# An antibody Fv against a WXG100 family type VII secretion target

Target sequence: MNNTRRKAIKQTIDRFDSIRKKLEELVADVESIKSDVEDIQWEEEEYRDNMPENLQGSERYDKADNACTNLSDAVDALDDMIGALDFDFGDVTTYLEEAME

Starting Fv, with the heavy (H:) and light (L:) chains each numbered sequentially: VH: EVQLQESGPSLVKPSQTLSLTCSVTGDSSSIVLWSWIRKFPGNKLEYMGYISDEGNTYYHPSLKSRISITRDTSKNQYYLQLNSVTTEDTATYYCASGNARVWGAGTTVTVSS VL: DIVLTQSPATLSVTPGDSVSLSCRASQSVEKYLHWYQQKSHESPRLLIKYATSRASGIPSRFSGSGSGTDFTLSINSVETEDFGMYFCQQSKERLLTFGGGTKLEIK

Here is the predicted structure of the unmutated complex.
Amino acid sequence: MNNTRRKAIKQTIDRFDSIRKKLEELVADVESIKSDVEDIQWEEEEYRDNMPENLQGSERYDKADNACTNLSDAVDALDDMIGALDFDFGDVTTYLEEAME
Amino acid sequence: EVQLQESGPSLVKPSQTLSLTCSVTGDSSSIVLWSWIRKFPGNKLEYMGYISDEGNTYYHPSLKSRISITRDTSKNQYYLQLNSVTTEDTATYYCASGNARVWGAGTTVTVSS
Amino acid sequence: DIVLTQSPATLSVTPGDSVSLSCRASQSVEKYLHWYQQKSHESPRLLIKYATSRASGIPSRFSGSGSGTDFTLSINSVETEDFGMYFCQQSKERLLTFGGGTKLEIK
Repeated sequence: MNNTRRKAIKQTIDRFDSIRKKLEELVADVESIKSDVEDIQWEEEEYRDNMPENLQGSERYDKADNACTNLSDAVDALDDMIGALDFDFGDVTTYLEEAME
Repeated sequence: EVQLQESGPSLVKPSQTLSLTCSVTGDSSSIVLWSWIRKFPGNKLEYMGYISDEGNTYYHPSLKSRISITRDTSKNQYYLQLNSVTTEDTATYYCASGNARVWGAGTTVTVSS
Repeated sequence: DIVLTQSPATLSVTPGDSVSLSCRASQSVEKYLHWYQQKSHESPRLLIKYATSRASGIPSRFSGSGSGTDFTLSINSVETEDFGMYFCQQSKERLLTFGGGTKLEIK
């Protein structure tokens, strides 16, 4: 390994760290969206659950119940997205540092 | 954002009616339920009930015979009345929005002779 | 009524410690379990909603886990502003119920 290649590896590590920081920001944005959807879900559940008993089984109730289900499913999909973005960055940096030795 | 502020007496005599007001400021457009919650000495919390935007009420079963929650939409206020109080009703009373997502500052009410 | 049992009643810790608070429900509340913080002379503040989701503005050192009947609030590296009372609350039923609380205090 020579100093030219060591410098190129260090620059590559720095570029990789920049990508990691951008991904962390993206995950935080997705988590913020999930939180907003859960707030809407909580409000819609309150609306559905507060209907008088004589409206249970009505079109109004059924639409609210369907909205609650779709909101919950959207939260689950956002959770799946967050999980799919959980990459292990440590291995790449570790191997590159070892290569410079 | 929404802000809630309780007001009313800090001392009520046994057998009297406790009356509290919750004043609501800020953006309350997403709030469906308007609740009262109390914290007893010893930190036990009790959900007392709510009134909805449509005027529907729900009350804790143990309070149902003596509680009333009402709302004045023109003043953006809602109210708690608790009849026939005893020393066991001594607590800090909170108004709260939704399923207790936002809380007021609380007002301490002592029931004593 | 759904009874929520919190343990321990008191946690004495040093800033920088990591802690876990337990909430157990007498019957399944699914994910309808929420966590609140209350400091002396302040109103309760929502920390965690739907068992796992931080409310707006809550630091990432707070996290929630569990579903059904067993729930945990975790605080990674406790800070001095974190001392106070912590309550769980269920919204599975219209009659909301709260746990008895856990006091987090400085050792």

All structures and binding effects here were computed, and only experiments could confirm them.

## Around target Trp42 and Glu45

The first mutant combined H:Arg101→Gln with L:His34→Met. Both original residues lay against the target's Trp42, and the arginine also formed a salt bridge with Glu43 (residues without a prefix belong to the target).

It ranked far worse than the start, which remained the running best. The model could not place it reliably, so there were no new contacts to read. Removing a positive charge from beside an acidic helix may have been costly, but the loss of the histidine ring could also have contributed.

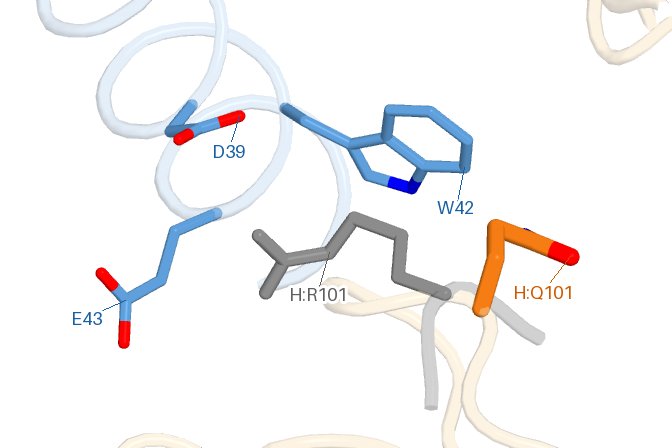
H:Arg101→Gln near Asp39, Trp42 and Glu43, with the old side chain in gray, the new one in orange and target residues in blue. The close-ups each come from a single predicted structure, whose polar contacts are dashed; the text follows the consensus of the predictions, so the two can differ.

Next came H:Ser30→Gly, H:Glu54→Asp, L:Tyr32→Phe and L:Thr52→Ile. The serine and threonine only grazed Glu43 and Lys34, respectively. H:Glu54 paired with Arg60, while L:Tyr32 leaned on Glu45 and hydrogen-bonded to it.

Predicted affinity stayed about level, and the start was retained. H:Gly30 still grazed Glu43, but H:Asp54 and L:Ile52 found no lasting partner. L:Phe32, lacking the hydroxyl, kept only the packing on Glu45, which L:Tyr50 now shared. The lost salt bridge and hydrogen bond were apparently dispensable in this combination.

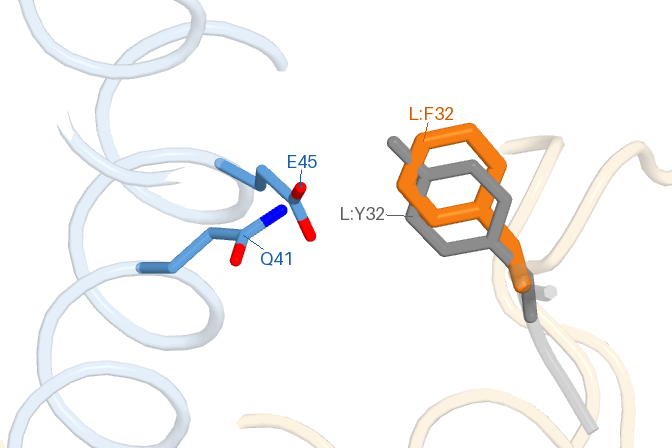
L:Tyr32→Phe beside Gln41 and Glu45.

## The Asn50 end and the light-chain edge

H:Leu33→Asn was tried alone. This CDR-H1 leucine had rested against Glu46 and Asn50.

The mutant ranked better and became the running best. The asparagine kept the Glu46 contact and hydrogen-bonded to Asn50. Nearby, H:Val32 gained packing on Glu43 and Tyr47, and H:Asn56 bonded to the Asn50 backbone, although L:Lys49 lost contact with Trp42. An amide is about the size of leucine's side chain but can donate and accept hydrogen bonds, which probably suited this polar patch.

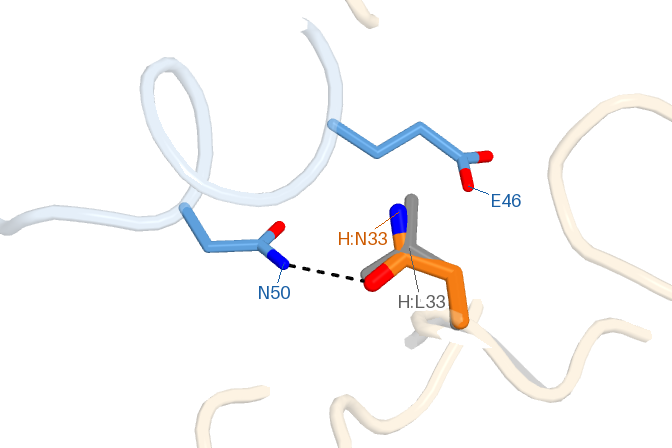
H:Leu33→Asn with Glu46 and Asn50.

The following mutant carried H:Ser52→His, L:Lys31→Gln, L:Lys49→Phe and L:Arg54→Tyr. H:Ser52 had only brushed Asn50, L:Lys31 hydrogen-bonded to Ser72, and L:Arg54 paired with Glu31. The framework residue L:Lys49 hydrogen-bonded to the side chain and backbone of Ser35, touched Glu38 and made a salt bridge with Asp39.

Predicted affinity fell, and the substitutions were dropped. H:His52 lay against Tyr47 and Asn50, L:Gln31 had no steady partner, L:Phe49 contacted Glu38, Asp39 and Trp42, and L:Tyr54 bonded to Ser35 through its backbone. The hydrogen bond from H:Asn33 to Asn50 also disappeared. Three positive charges had been removed opposite an acidic surface, and the new packing probably could not repay them, though no single substitution could be blamed.

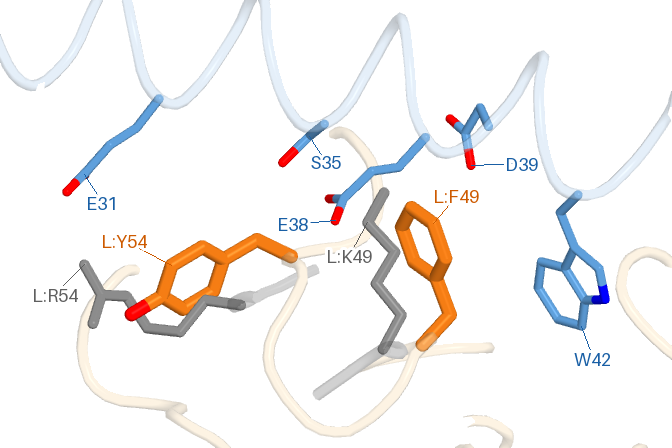
L:Lys49→Phe and L:Arg54→Tyr with Glu31, Ser35, Glu38, Asp39 and Trp42.

Another mutant brought together H:Tyr50→Gln, H:Glu54→Asp, H:Ala100→Gly and L:Arg94→His. The tyrosine had touched and hydrogen-bonded to Asn50, the glutamate paired with Arg60, and the arginine rested on Asp49. The alanine had no regular contact with the target.

By the model, this one was more likely to bind, and all four substitutions passed into the running best. H:Gln50 hydrogen-bonded to both Glu46 and Asn50, while L:His94 bonded to Asn50 and the Asp49 backbone. H:Asp54 settled against Tyr47, and H:Gly100 stayed clear of the target. H:Val32 and H:Asn33 gained hydrogen bonds with Glu43, though H:Asn99 lost its backbone bond to Glu46. The reworked polar network was a plausible cause, but the credit belonged to the set.

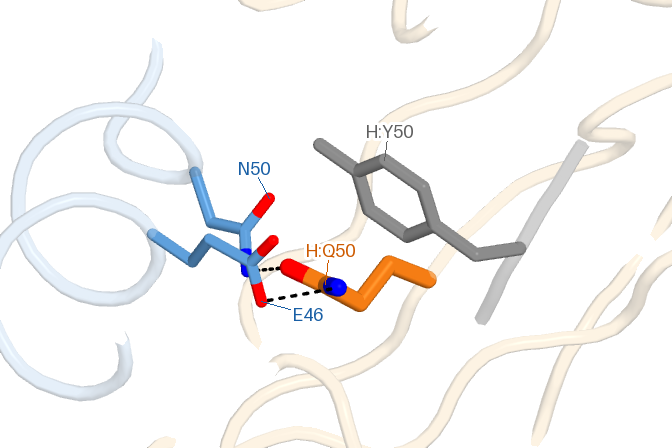
H:Tyr50→Gln with Glu46 and Asn50.

## The loops along target Glu38 to Glu46

H:Arg101→Tyr was then paired with L:Tyr50→Arg. By now the arginine made only a glancing contact with Asp39. The CDR-L2 tyrosine lay across Glu38, Gln41 and Trp42, with hydrogen bonds to Glu45 and the Trp42 backbone.

The mutant ranked far worse, yielded no trustworthy complex and was discarded. Losing a ring that supplied both broad packing and hydrogen bonds was a likely cause, even with a positive charge put in its place. However, H:Arg101 had also changed in the first mutant, so it may have mattered more than its contacts suggested.

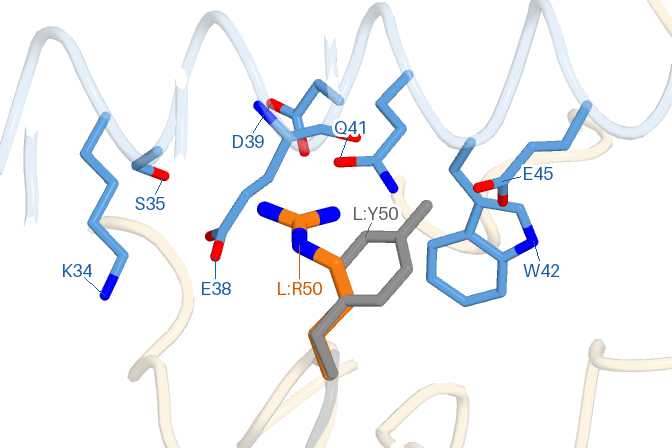
L:Tyr50→Arg laid onto the earlier design's pose, with Lys34, Ser35, Glu38, Asp39, Gln41, Trp42 and Glu45.

H:Asn33→Met was a single substitution. The asparagine had been hydrogen-bonding to Glu43 through both side chain and backbone, bonding to Asn50 and touching Glu46.

Predicted affinity dropped, so the asparagine stayed. Methionine kept the backbone bond to Glu43 and spread over Glu43, Glu46, Tyr47 and Asn50, but its side chain made no hydrogen bonds. H:Gln50 and H:Ser52 also lost their bonds to Asn50. Since both leucine and methionine had ranked below asparagine, this position seemed to reward hydrogen bonding over hydrophobic surface.

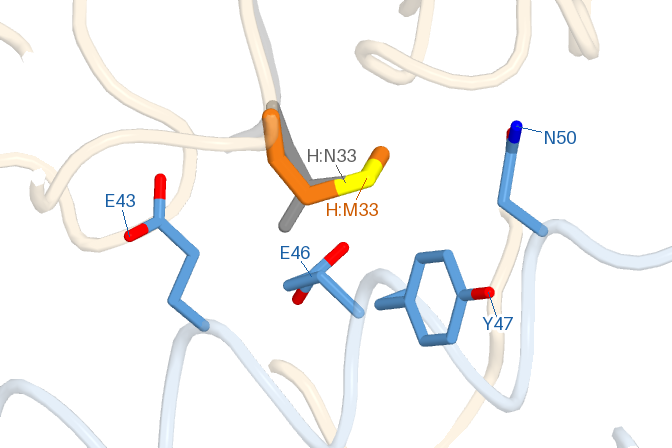
H:Asn33→Met among Glu43, Glu46, Tyr47 and Asn50.

H:Asn99→Arg and L:Ser53→Arg arrived together. The CDR-H3 asparagine had sat against Trp42 and Glu43 and bonded to the Asp39 backbone, while the serine hydrogen-bonded to Glu38.

The model judged the mutant far less likely to bind and found no dependable placement for it, leaving the running best unchanged. Although the charges complemented the target, one or both long side chains may have been too large for sites that had held short ones.

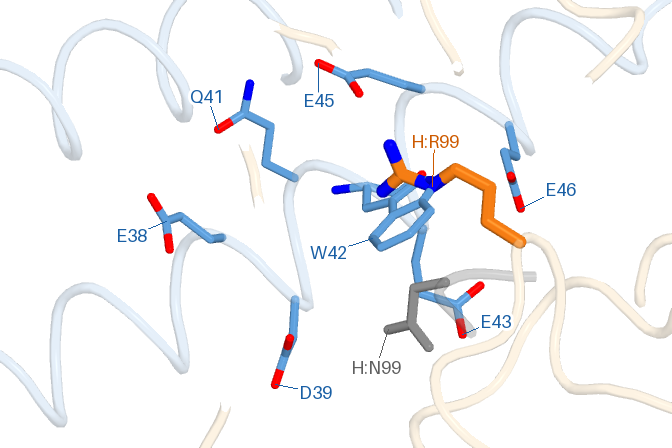
H:Asn99→Arg laid onto the earlier design's pose, with Glu38, Asp39, Gln41, Trp42, Glu43, Glu45 and Glu46.

## Around target Asp39, Glu43 and Tyr47

The next pair was H:Val32→Arg and L:Leu95→Pro. The valine touched Tyr47 and bonded to Glu43 through its backbone. The CDR-L3 leucine had no sustained target contact.

Predicted affinity rose, and this became the running best. H:Arg32 preserved both contacts and added a salt bridge with Glu44, while the proline stayed off the target. H:Gly98 gained a backbone bond to Glu43 and H:Asn33 bonded to the Tyr47 backbone, though L:His94 lost its bond to Asn50. Either the salt bridge or a stiffer CDR-L3 could have helped, and this mutant could not separate them.

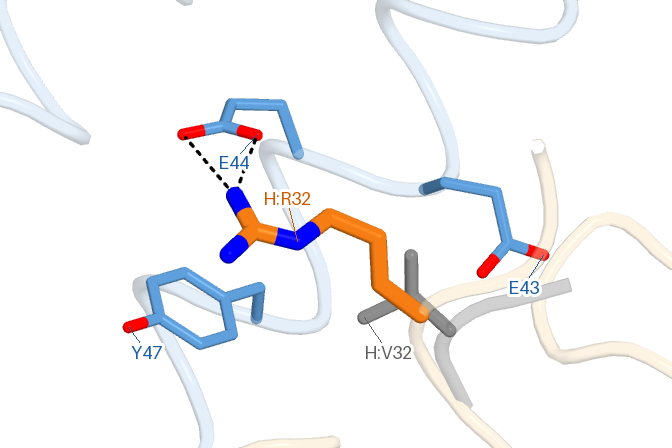
H:Val32→Arg with Glu43, Glu44 and Tyr47.

L:His34→Leu was combined with L:Ala55→Tyr. The histidine had rested on Trp42, and the alanine just reached Ser35.

This mutant ranked worse and was set aside. Leucine still touched Trp42, tyrosine met Asp39, and H:Arg101 gained a salt bridge with Glu43. But H:Gly98 and H:Asn99 lost their backbone bonds to Glu43, and H:Asn99 lost its bond to the Asp39 backbone. The substitutions may have nudged CDR-H3 out of position, costing more than the new contacts returned.

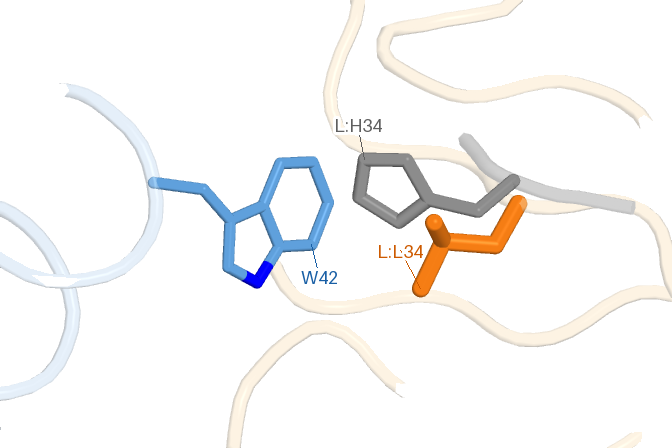
L:His34→Leu next to Trp42.

H:Gly98→Trp placed a large side chain in CDR-H3, where the glycine had bonded to Glu43 through its backbone.

By the model, binding became less likely, and glycine was retained. Tryptophan lay against Asp39 and Glu43, but the backbone bond vanished, as did the one from H:Asn99 to Glu43 and the bond from H:Asn33 to the Tyr47 backbone. Glycine's small size and flexibility probably let the loop approach closely enough to offer its backbone to Glu43.

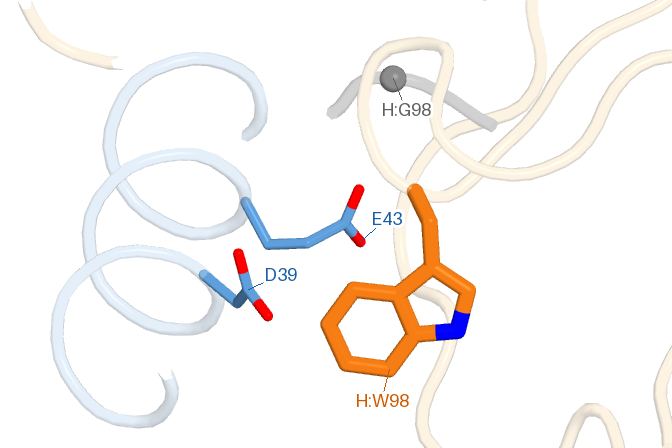
H:Gly98→Trp with Asp39 and Glu43, the old binder laid onto the new pose.

H:Arg32→Pro was tested with H:Asn99→Arg. H:Arg32 had contacted Glu44 and Tyr47, and H:Asn99 had contacted Asp39 and Trp42. Each also made a backbone bond to Glu43.

Predicted affinity fell sharply, and neither substitution was kept. The Fv shifted on the target. H:Arg99 formed salt bridges with Glu45 and Glu46, H:Pro32 lay against Glu43, Glu46 and Tyr47, and H:Asn33 lost its hydrogen bonds with Glu43. Proline has no backbone NH to donate, and arginine at H:99 had now appeared in two mutants that ranked far worse. Either could have broken the hold on Glu43, which the new salt bridges did not appear to replace.

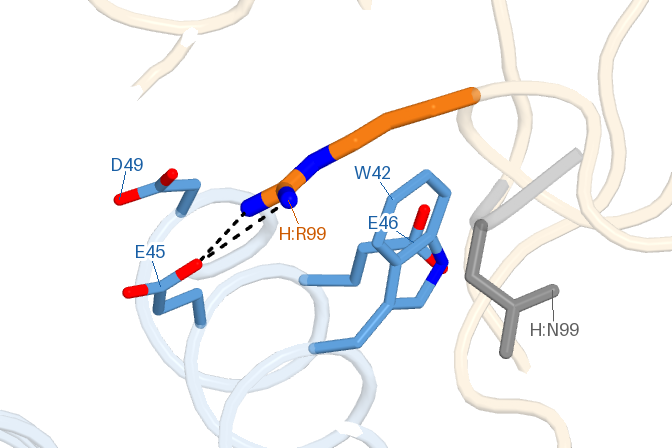
H:Asn99→Arg with Trp42, Glu45, Glu46 and Asp49, the old binder laid onto the new pose.

H:Arg32→Val restored the original residue in place of the arginine that paired with Glu44, touched Tyr47 and bonded to Glu43.

The ranking hardly moved, so the running best stood. Valine kept the backbone bond and the Tyr47 contact without the salt bridge, and H:Arg101 lost its pairing with Asp39. The Glu44 bridge therefore seemed to add little. The earlier gain may have owed something to L:Pro95, although direct contacts did not explain how.

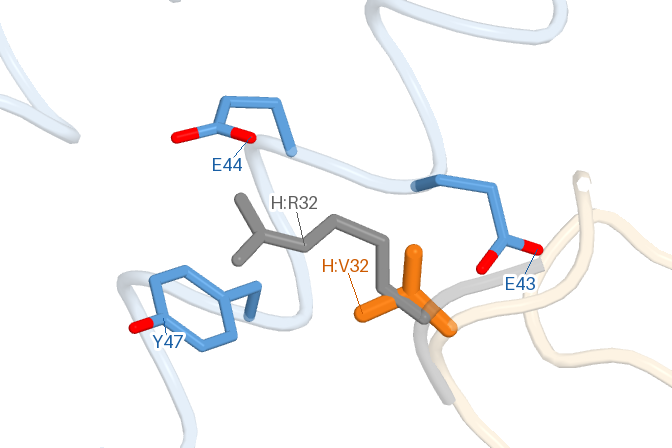
H:Arg32→Val with Glu43, Glu44 and Tyr47.

H:Arg32→Lys exchanged one positive side chain for another at the same site, facing Glu43, Glu44 and Tyr47.

Predicted affinity was essentially unchanged, and arginine stayed. Lysine reproduced the backbone bond, the salt bridge and the packing. Arginine, valine and lysine all offered a backbone NH and a surface for Tyr47, which probably mattered more than charge.

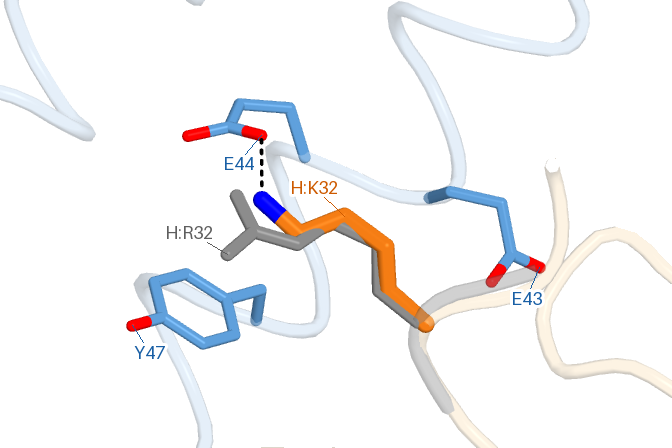
H:Arg32→Lys with Glu43, Glu44 and Tyr47.

## CDR-L2 beside target Glu38

L:Ser53→Thr added a methyl group to a residue that had hydrogen-bonded to Glu38.

It ranked about the same and was not adopted. Threonine kept the bond and added packing on Ser35 and Glu38, while H:Arg101 lost its salt bridge with Asp39. Either small hydroxyl side chain seemed adequate here.

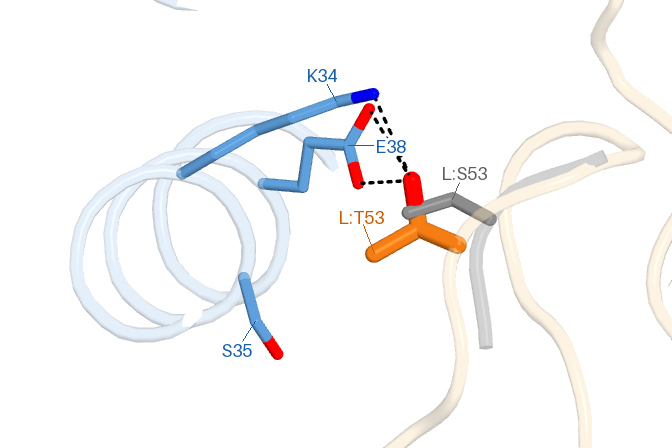
L:Ser53→Thr with Lys34, Ser35 and Glu38.

## The whole interface

The best design overall carried H:Val32→Arg, H:Leu33→Asn, H:Tyr50→Gln, H:Glu54→Asp, H:Ala100→Gly, L:Arg94→His and L:Leu95→Pro. It ranked far better than the start, and its interface was predicted with confidence.

Its sequence: VH: EVQLQESGPSLVKPSQTLSLTCSVTGDSSSIRNWSWIRKFPGNKLEYMGQISDDGNTYYHPSLKSRISITRDTSKNQYYLQLNSVTTEDTATYYCASGNGRVWGAGTTVTVSS VL: DIVLTQSPATLSVTPGDSVSLSCRASQSVEKYLHWYQQKSHESPRLLIKYATSRASGIPSRFSGSGSGTDFTLSINSVETEDFGMYFCQQSKEHPLTFGGGTKLEIK

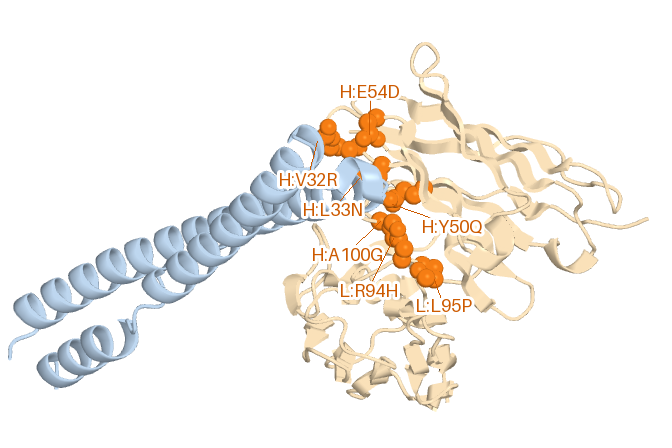
The whole final complex, with the target in pale blue, the binder in pale orange and the side chains that differ from the start as orange spheres.

The predictions favored a close, hydrogen-bonded fit to an acidic helix. Target Glu43 was held by the backbones of H:32, H:33, H:Gly98 and H:Asn99, with asparagine preferred at H:33 and glycine at H:98. Position H:32 accepted arginine, lysine or valine. Toward Glu46 and Asn50, the favored design used neutral polar side chains, including H:Gln50 and H:Ser52.

Target Trp42 was surrounded by H:Asn99, L:His34, L:Leu46, L:Lys49 and L:Tyr50. The better-ranked designs kept that tyrosine, the positive charges of L:Lys49 and H:Arg101 near Asp39, and a small hydroxyl at L:53 for Glu38, though of these only L:53 was varied alone.

The predictions argued against hydrophobic side chains at H:33 and bulk at H:98. With less certainty, they also disfavored proline at H:32, arginine at H:99 or L:53, and stripping positive charge from the light chain around L:49. Extra packing or new salt bridges did not raise predicted affinity when the hydrogen bonds to Glu43 were lost in exchange.